Q: The target is a BLUF domain-containing protein from Alphaproteobacteria: MVLHRVVYASQPFGFDQAMLNGILADARRCNARDDITGALICRADLYLQWLEGPEPAVRGAYARIARDHRHLGVRCLLEGSVDERLFPNWAMRDDPARSWIWSPDEIAAGTMELASEADIIAVFARIAAEPV

The starting design is a 66-residue, three-helix minibinder: SEEEDYEEYPNPSEEVKEAYLEFRKEFYRENRAKGMSAEEINEAFMKVSRKFLREAFAEQRRKAAQ

Folding the sequences together gives this model.
């Protein structure tokens, strides 16, 4: 089976624990149903998400995400086929803000959008290698 | 109110979107200047974000009623 992967970034619209809990609950339910796995980095200025699974499911999830009012400025950073899952045991792994990810100043300056595919994958590979 | 209001913000005006993003940008700038970490800023912002949006949507509703 060919797997599809999307990585997107967006800006949260509303940011508190209740909002995050709702987003994560929705993601975990929908992803489990659709055989999607991934990770979501949550910071007040940035959502950065890796979605992987069957191509029709991932494209459908991304379309729903793009319409969601709980964030703004959704933009795709990576899209394509992958040979294996990076997060096989996670309907959605959530991750707190990390100092080694692009700073708020770097995000505002558009630095992340200039990053290579390898740099973006390395962010998620590092998250996948770290214990919860 | 009996439930969380997040799903009751279905149609933010462009004014509300702009105000929110400017508020967050100023919040980050101020607290970064104080030496706060990204994690500390996230936690602090979580305490004020809901109130800001409730007030912004209340203003949106008042303008729509004029």
């Amino acid at each position: 089976m060919v797997l599809h992967r999307v990585v997107y970034a967006s800006q949260p619209f509303g940011f508190d624990q209740a909002m995050l809990n709702g987003i994560l609950a929705d993601a975990r339910r929908c992803n489990a149903r659709d055989d999607i796995t991934g990770a979501l980095i949550c910071r007040a200025d940035l959502y950065l998400q890796w979605l992987e699974g069957p191509e029709p499911a991932v494209r459908g999830a991304y379309a729903r995400i793009a319409r969601d009012h709980r964030h703004l400025g959704v933009r795709c950073l990576l899209e394509g086929s992958v040979d294996e899952r990076l997060f096989p045991n996670w309907a959605m792994r959530d991750d707190p803000a990390r100092s080694w990810i692009w700073s708020p100043d770097e995000i505002a300056a558009g630095t992340m959008e200039l990053a290579s595919e390898a740099d973006i994958i390395a962010v998620f590979a590092r998250i996948a290698a770290e214990p919860v | 109110s009996e439930e969380e209001d997040y799903e009751e913000y279905p149609n933010p005006s462009e004014e509300v979107k702009e105000a929110y993003l400017e508020f967050r940008k100023e919040f980050y700038r101020e607290n970064r200047a104080k030496g706060m970490s990204a994690e500390e800023i996230n936690e602090a912002f979580m305490k004020v974000s809901r109130k800001f949006l409730r007030e912004a949507f209340a203003e949106q509703r008042r303008k729509a009623a004029q």

Where do they meet?

A: Mainly along the target's Gln11–Asp16 loop, including Phe13 and Phe15, and around its Ala44, Leu72 and Pro104. All structures and binding effects here are computed, not measured. Each mutant is compared with the parent, the best binder so far.

Q: The binder's Glu4 touches target Ala18. Its Asn42 contacts target Phe15 and Arg43 and hydrogen-bonds to the Ala44 backbone. What do p.Glu4Val and p.Asn42Phe do?

A: Predicted affinity is far lower, with no reliable placement. Phenylalanine's side chain cannot hydrogen-bond, which may matter, but either edit could be responsible.

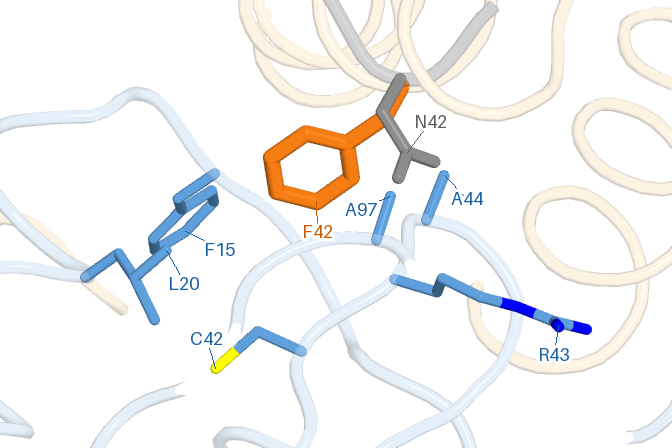
Here p.Asn42Phe is shown near Phe15, Arg43 and Ala44, with the old side chain gray, the new orange and target residues blue. Each close-up shows one of several predicted models, with close polar atoms joined by dashes; the text goes by what most predictions agree on, which may be fewer bonds.

Q: Tyr9 grazes target His69, and Met46 lies against target Phe15, Asp16 and Gln17. What about p.Tyr9His with p.Met46Arg?

A: The mutant ranks far worse and has no dependable pose. Charge beside the target's phenyl ring may be costly.

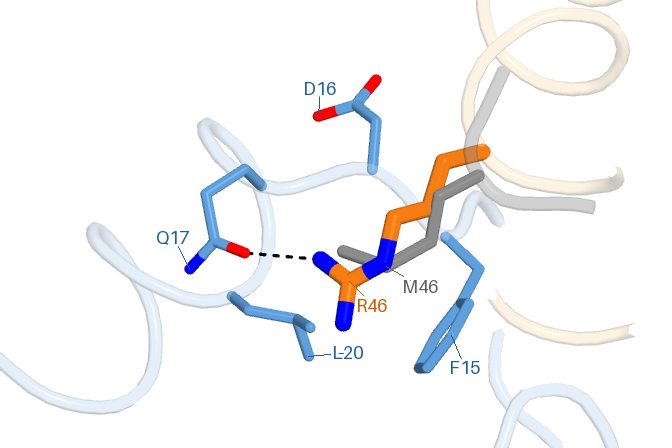
Close-up of p.Met46Arg with target Phe15, Asp16 and Gln17.

Q: Pro10, in helix 1, makes no steady contact. What follows from p.Pro10Asn?

A: Predicted affinity is higher, and this becomes the parent. Asn10 meets target His69 and hydrogen-bonds to it through its own backbone, while binder Tyr20 gains a bond to the target's Phe15 backbone. Removing proline's ring plausibly frees the backbone to interact.

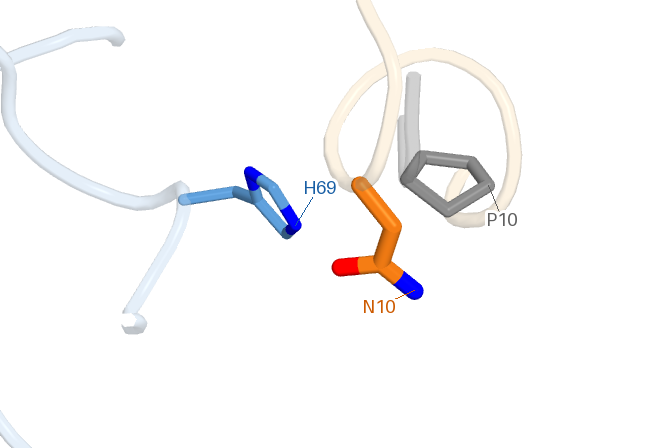
Close-up of p.Pro10Asn with target His69.

Q: Glu39 brushes target Ala97, and Arg50 rests on target Asp16. How do p.Glu39Leu and p.Arg50Gln fare?

A: They rank worse. Both contacts persist, but binder Val16 leaves target Phe13 and binder Arg24 loses its bonds to the target backbone. Losing a positive charge near Asp16 may contribute.

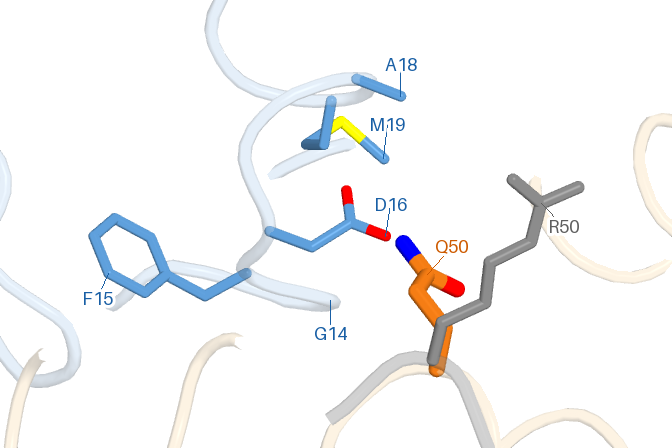
Close-up of p.Arg50Gln with target Phe15 and Asp16.

Q: Arg24, in helix 2, hydrogen-bonds to target Gln11 and touches target Ala44 and Asp45. What if p.Arg24Asp joins p.Glu39Gln, at the position skimming target Ala97?

A: Predicted affinity is much lower. Gln39 still skims Ala97, but Asp24 reaches only Asp45. Putting a short acid beside another acid is the likelier cause.

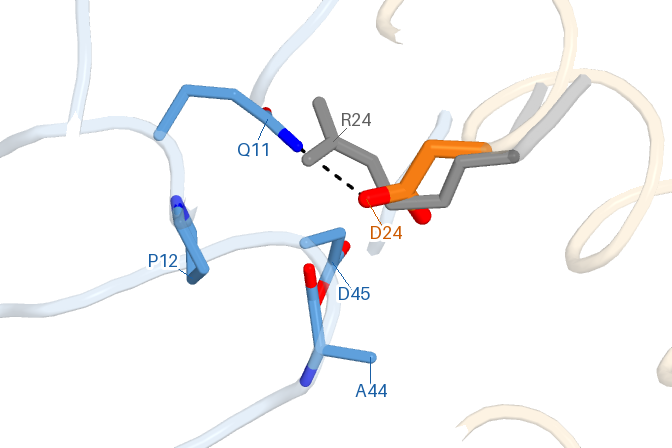
Close-up of p.Arg24Asp with target Gln11, Ala44 and Asp45.

Q: Leu53 and Phe57 both press on target Phe13. What happens with p.Leu53Pro and p.Phe57Tyr?

A: The mutant ranks far worse, without a credible pose. Proline probably disrupts helix 3, though tyrosine's share is unknown.

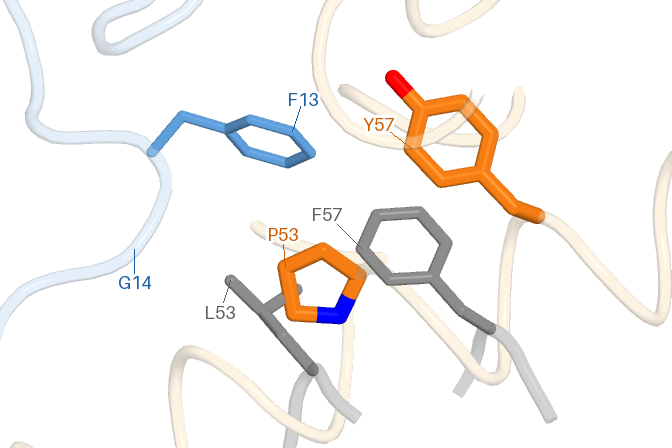
Close-up of p.Leu53Pro and p.Phe57Tyr with target Phe13 and Gly14.

Q: Pro12, in the binder's loop, also touches target Phe13. What does p.Pro12Ser do?

A: Predicted affinity is far lower, and the placement is uncertain. In this parent, proline may steady the loop.

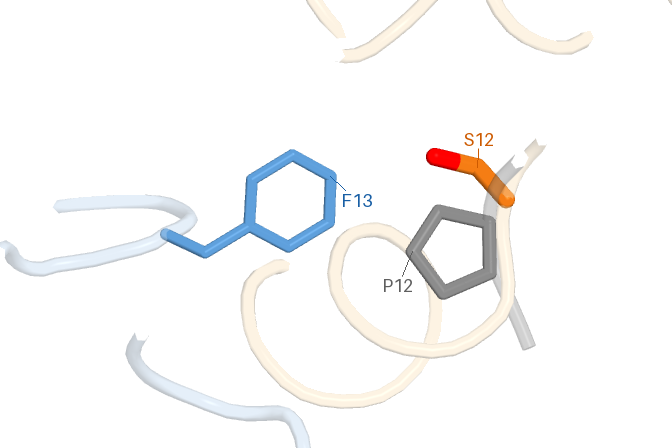
Close-up of p.Pro12Ser, overlaid on the parent's pose, with target Phe13.

Q: And p.Leu53Phe, replacing the leucine against target Phe13?

A: It ranks much worse. Phe53 reaches target Phe13 and Gly14, but binder Phe57 loses Phe13 and binder Tyr20 loses its bond to target Phe15. The larger ring seems to crowd its neighbours.

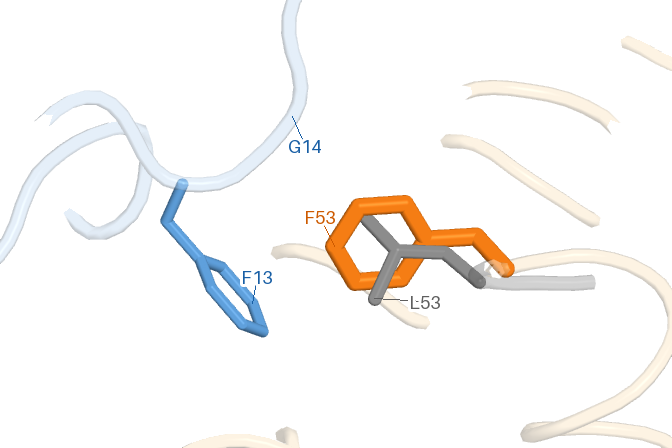
Close-up of p.Leu53Phe with target Phe13 and Gly14.

Q: Asp5 has no stable contact, while Met46 covers target Phe15, Asp16 and Gln17. What about p.Asp5Ser with p.Met46Phe?

A: The mutant ranks better, and both edits carry forward. Ser5 stays clear of the target, while Phe46 keeps methionine's partners and adds target Leu20. Fuller hydrophobic packing may outweigh the backbone bonds that binder Arg24 loses, though neither edit is isolated.

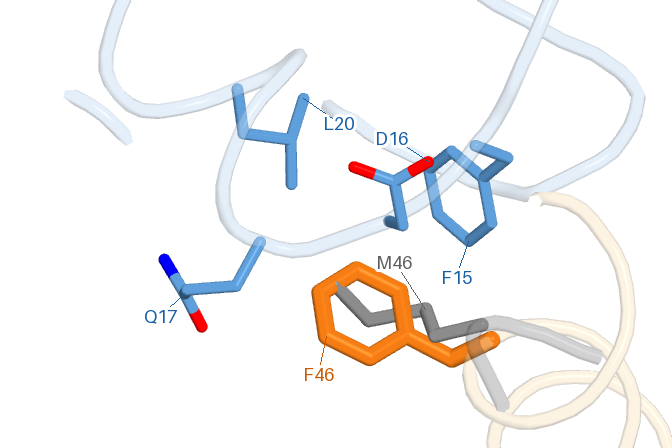
Close-up of p.Met46Phe with target Phe15, Gln17 and Leu20.

Q: Pro12 now touches target Phe13 and His69. How does p.Pro12Ser fare in this parent?

A: Predicted affinity is again far lower. The binder sits differently, and Ser12 has no lasting contact, so proline may help set this parent's orientation.

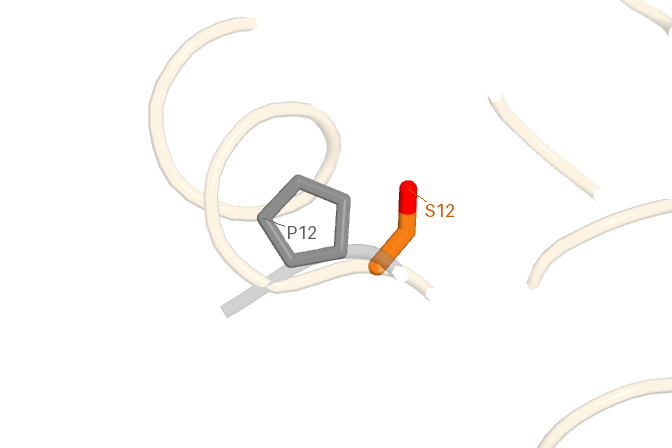
Close-up of p.Pro12Ser, with the parent overlaid on the mutant's pose.

Q: Ser1 has no regular partner, and Asn42 bonds to the target's Ala44 backbone. What of p.Ser1Asn with p.Asn42Ile?

A: They rank far worse, with no trustworthy pose. Position 42 is the likelier cause, since isoleucine is branched and nonpolar.

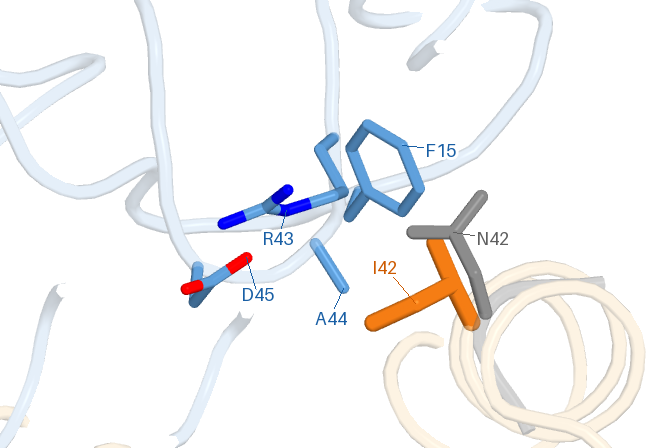
Close-up of p.Asn42Ile, overlaid on the parent's pose, with target Phe15, Arg43 and Ala44.

Q: Tyr28 contacts target Pro104 and Asp105, and Ala38 also meets Pro104. What do p.Tyr28Asn and p.Ala38Met do?

A: Predicted affinity is much lower. Met38 adds target Arg43, but Asn28 hardly reaches Pro104. The added bulk apparently cannot replace tyrosine's broad ring, or is itself unwelcome.

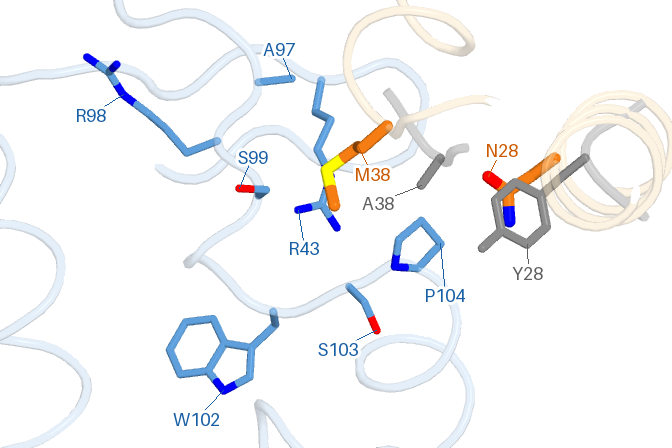
Close-up of p.Tyr28Asn and p.Ala38Met with target Arg43 and Pro104.

Q: Lys17 lies on target Leu72, and Asn42 against target Phe15, Arg43 and Ala44. What about p.Lys17Met with p.Asn42Asp?

A: This mutant ranks far worse. No convincing pose emerges, so contacts cannot apportion the loss.

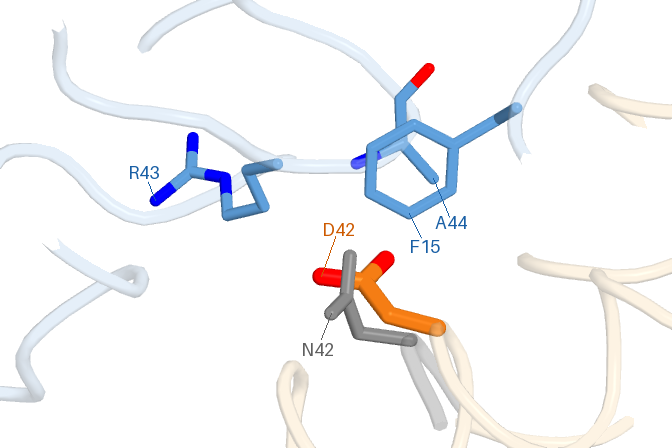
Close-up of p.Asn42Asp, overlaid on the parent's pose, with target Phe15, Arg43 and Ala44.

Q: Phe46 spans target Phe15, Asp16, Gln17 and Leu20, while Phe57 touches target Phe13. What follows from p.Phe46Lys and p.Phe57Arg?

A: Predicted affinity is far lower. Lys46 hydrogen-bonds to Gln17 but loses Leu20, and Arg57 finds no steady partner. Charged chains probably cover these hydrophobic patches poorly.

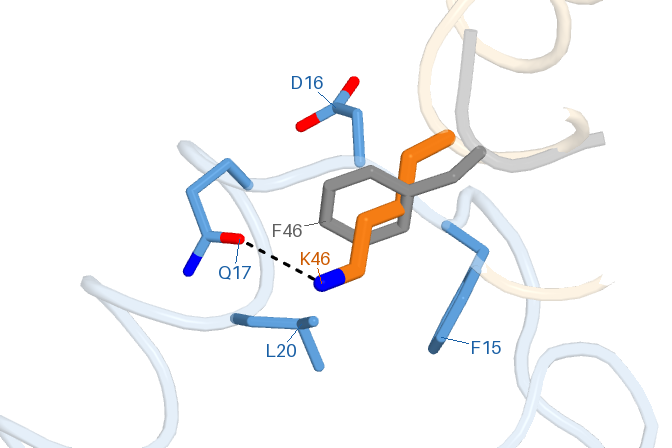
Close-up of p.Phe46Lys with target Phe15, Gln17 and Leu20.

Q: And p.Phe46Lys alone, replacing that same ring?

A: It ranks worse, though less severely. Again the bond to target Gln17 comes at the expense of target Leu20. This suggests that packing matters more here, and that p.Phe57Arg adds its own penalty.

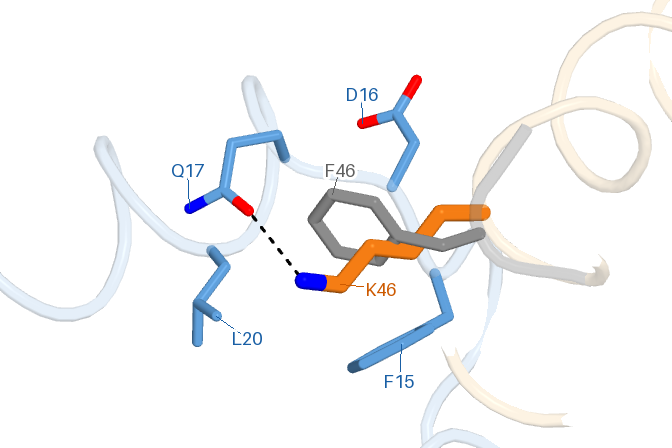
Close-up of p.Phe46Lys with target Asp16, Gln17 and Leu20.

Q: Lys17 touches target Leu72, and Ser49 hydrogen-bonds to the target's Phe15 backbone. How do p.Lys17Arg and p.Ser49Arg fare?

A: Predicted affinity is much lower, with no reliable placement. Arginine may not fit serine's small space, though the edit at 17 could also matter.

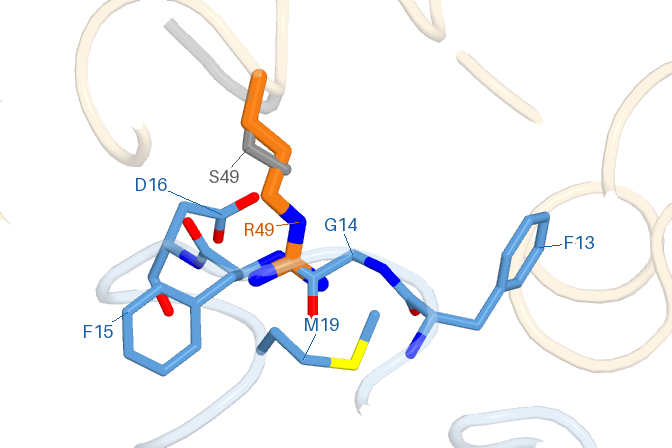
Close-up of p.Ser49Arg, overlaid on the parent's pose, with target Gly14, Phe15 and Asp16.

Q: Pro12 contacts target Phe13 and His69, and Asn42 contacts target Phe15, Arg43 and Ala44. What about p.Pro12Ser with p.Asn42Asp?

A: The mutant ranks better and becomes the parent. Ser12 keeps Phe13, and Asp42 keeps asparagine's contacts, including the backbone bond, despite nearby target Asp45. Binder Tyr6 gains contact with target Met19 and a hydrogen bond to target Arg70, while binder Asn10 loses its bond to target His69. Both edits appear in poorer mutants, so context seems decisive, and the contacts do not explain why.

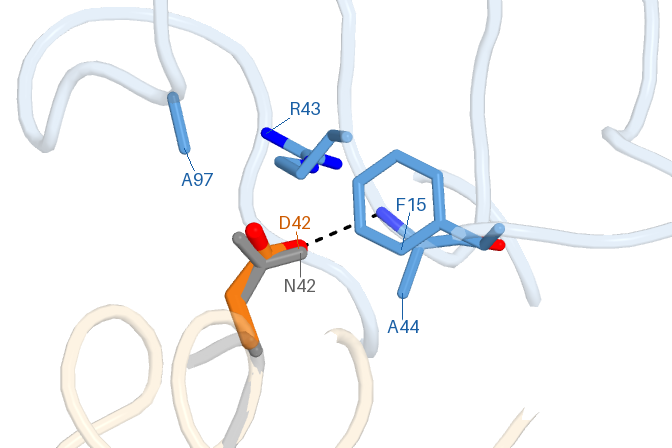
Close-up of p.Asn42Asp with target Phe15, Arg43 and Ala44.

Q: Leu21 sits against target Leu72, and Arg50 against target Asp16. What do p.Leu21Glu and p.Arg50Lys do?

A: They rank far worse, leaving the pose unresolved. Lysine preserves the charge, so an acid against Leu72 is the likelier problem.

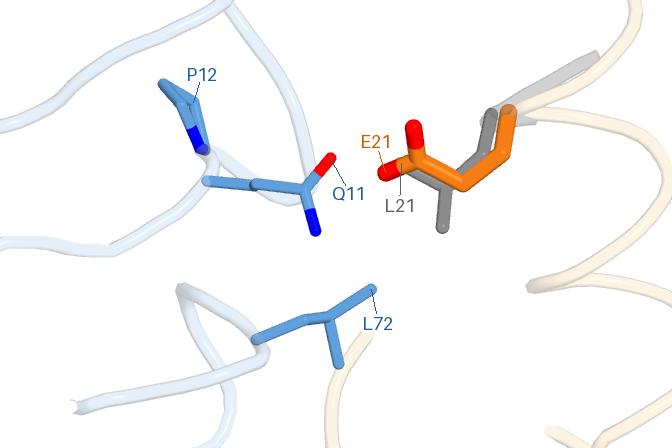
Close-up of p.Leu21Glu, overlaid on the parent's pose, with target Gln11, Pro12 and Leu72.

Q: Which design is best overall?

A: The one carrying p.Asp5Ser, p.Pro10Asn, p.Pro12Ser, p.Asn42Asp and p.Met46Phe. It ranks far better than the start, with a confidently predicted interface: SEEESYEEYNNSSEEVKEAYLEFRKEFYRENRAKGMSAEEIDEAFFKVSRKFLREAFAEQRRKAAQ

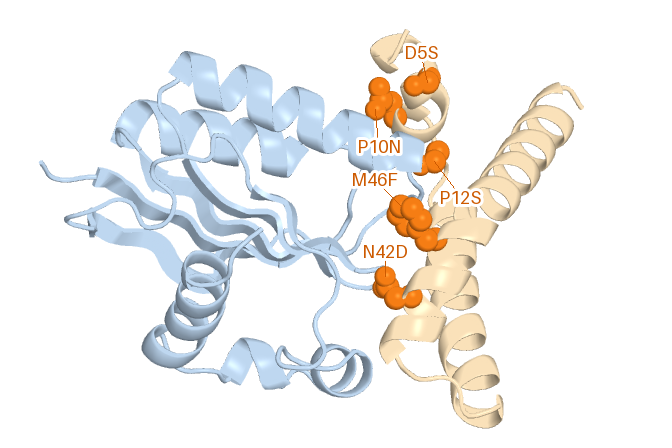
The final complex, with the target pale blue, the binder pale orange and changed side chains as orange spheres.

Q: What does this target want from a binder?

A: The predictions favor hydrophobic cover for its two phenylalanines. Binder Val16, Tyr20, Leu53 and Phe57 surround target Phe13, while binder Phe45 and Phe46 cover target Phe15, with Phe46 also reaching target Leu20. Binder Leu21 meets target Leu72, and binder Tyr28 meets target Pro104.

They also favor hydrogen bonds to the target backbone from Tyr20, a small Ser49 and a compact polar residue at 42, with Asn10 beside target His69 and arginines at 24 and 50 near the target's aspartates. Serine at 12 is favored only alongside Asp42.

They disfavor phenylalanine at 53 and lysine at 46. Paired edits also argue, less firmly, against charge at 21 or 57, an acid at 24, nonpolar bulk at 42, a long chain at 49 and proline within helix 3.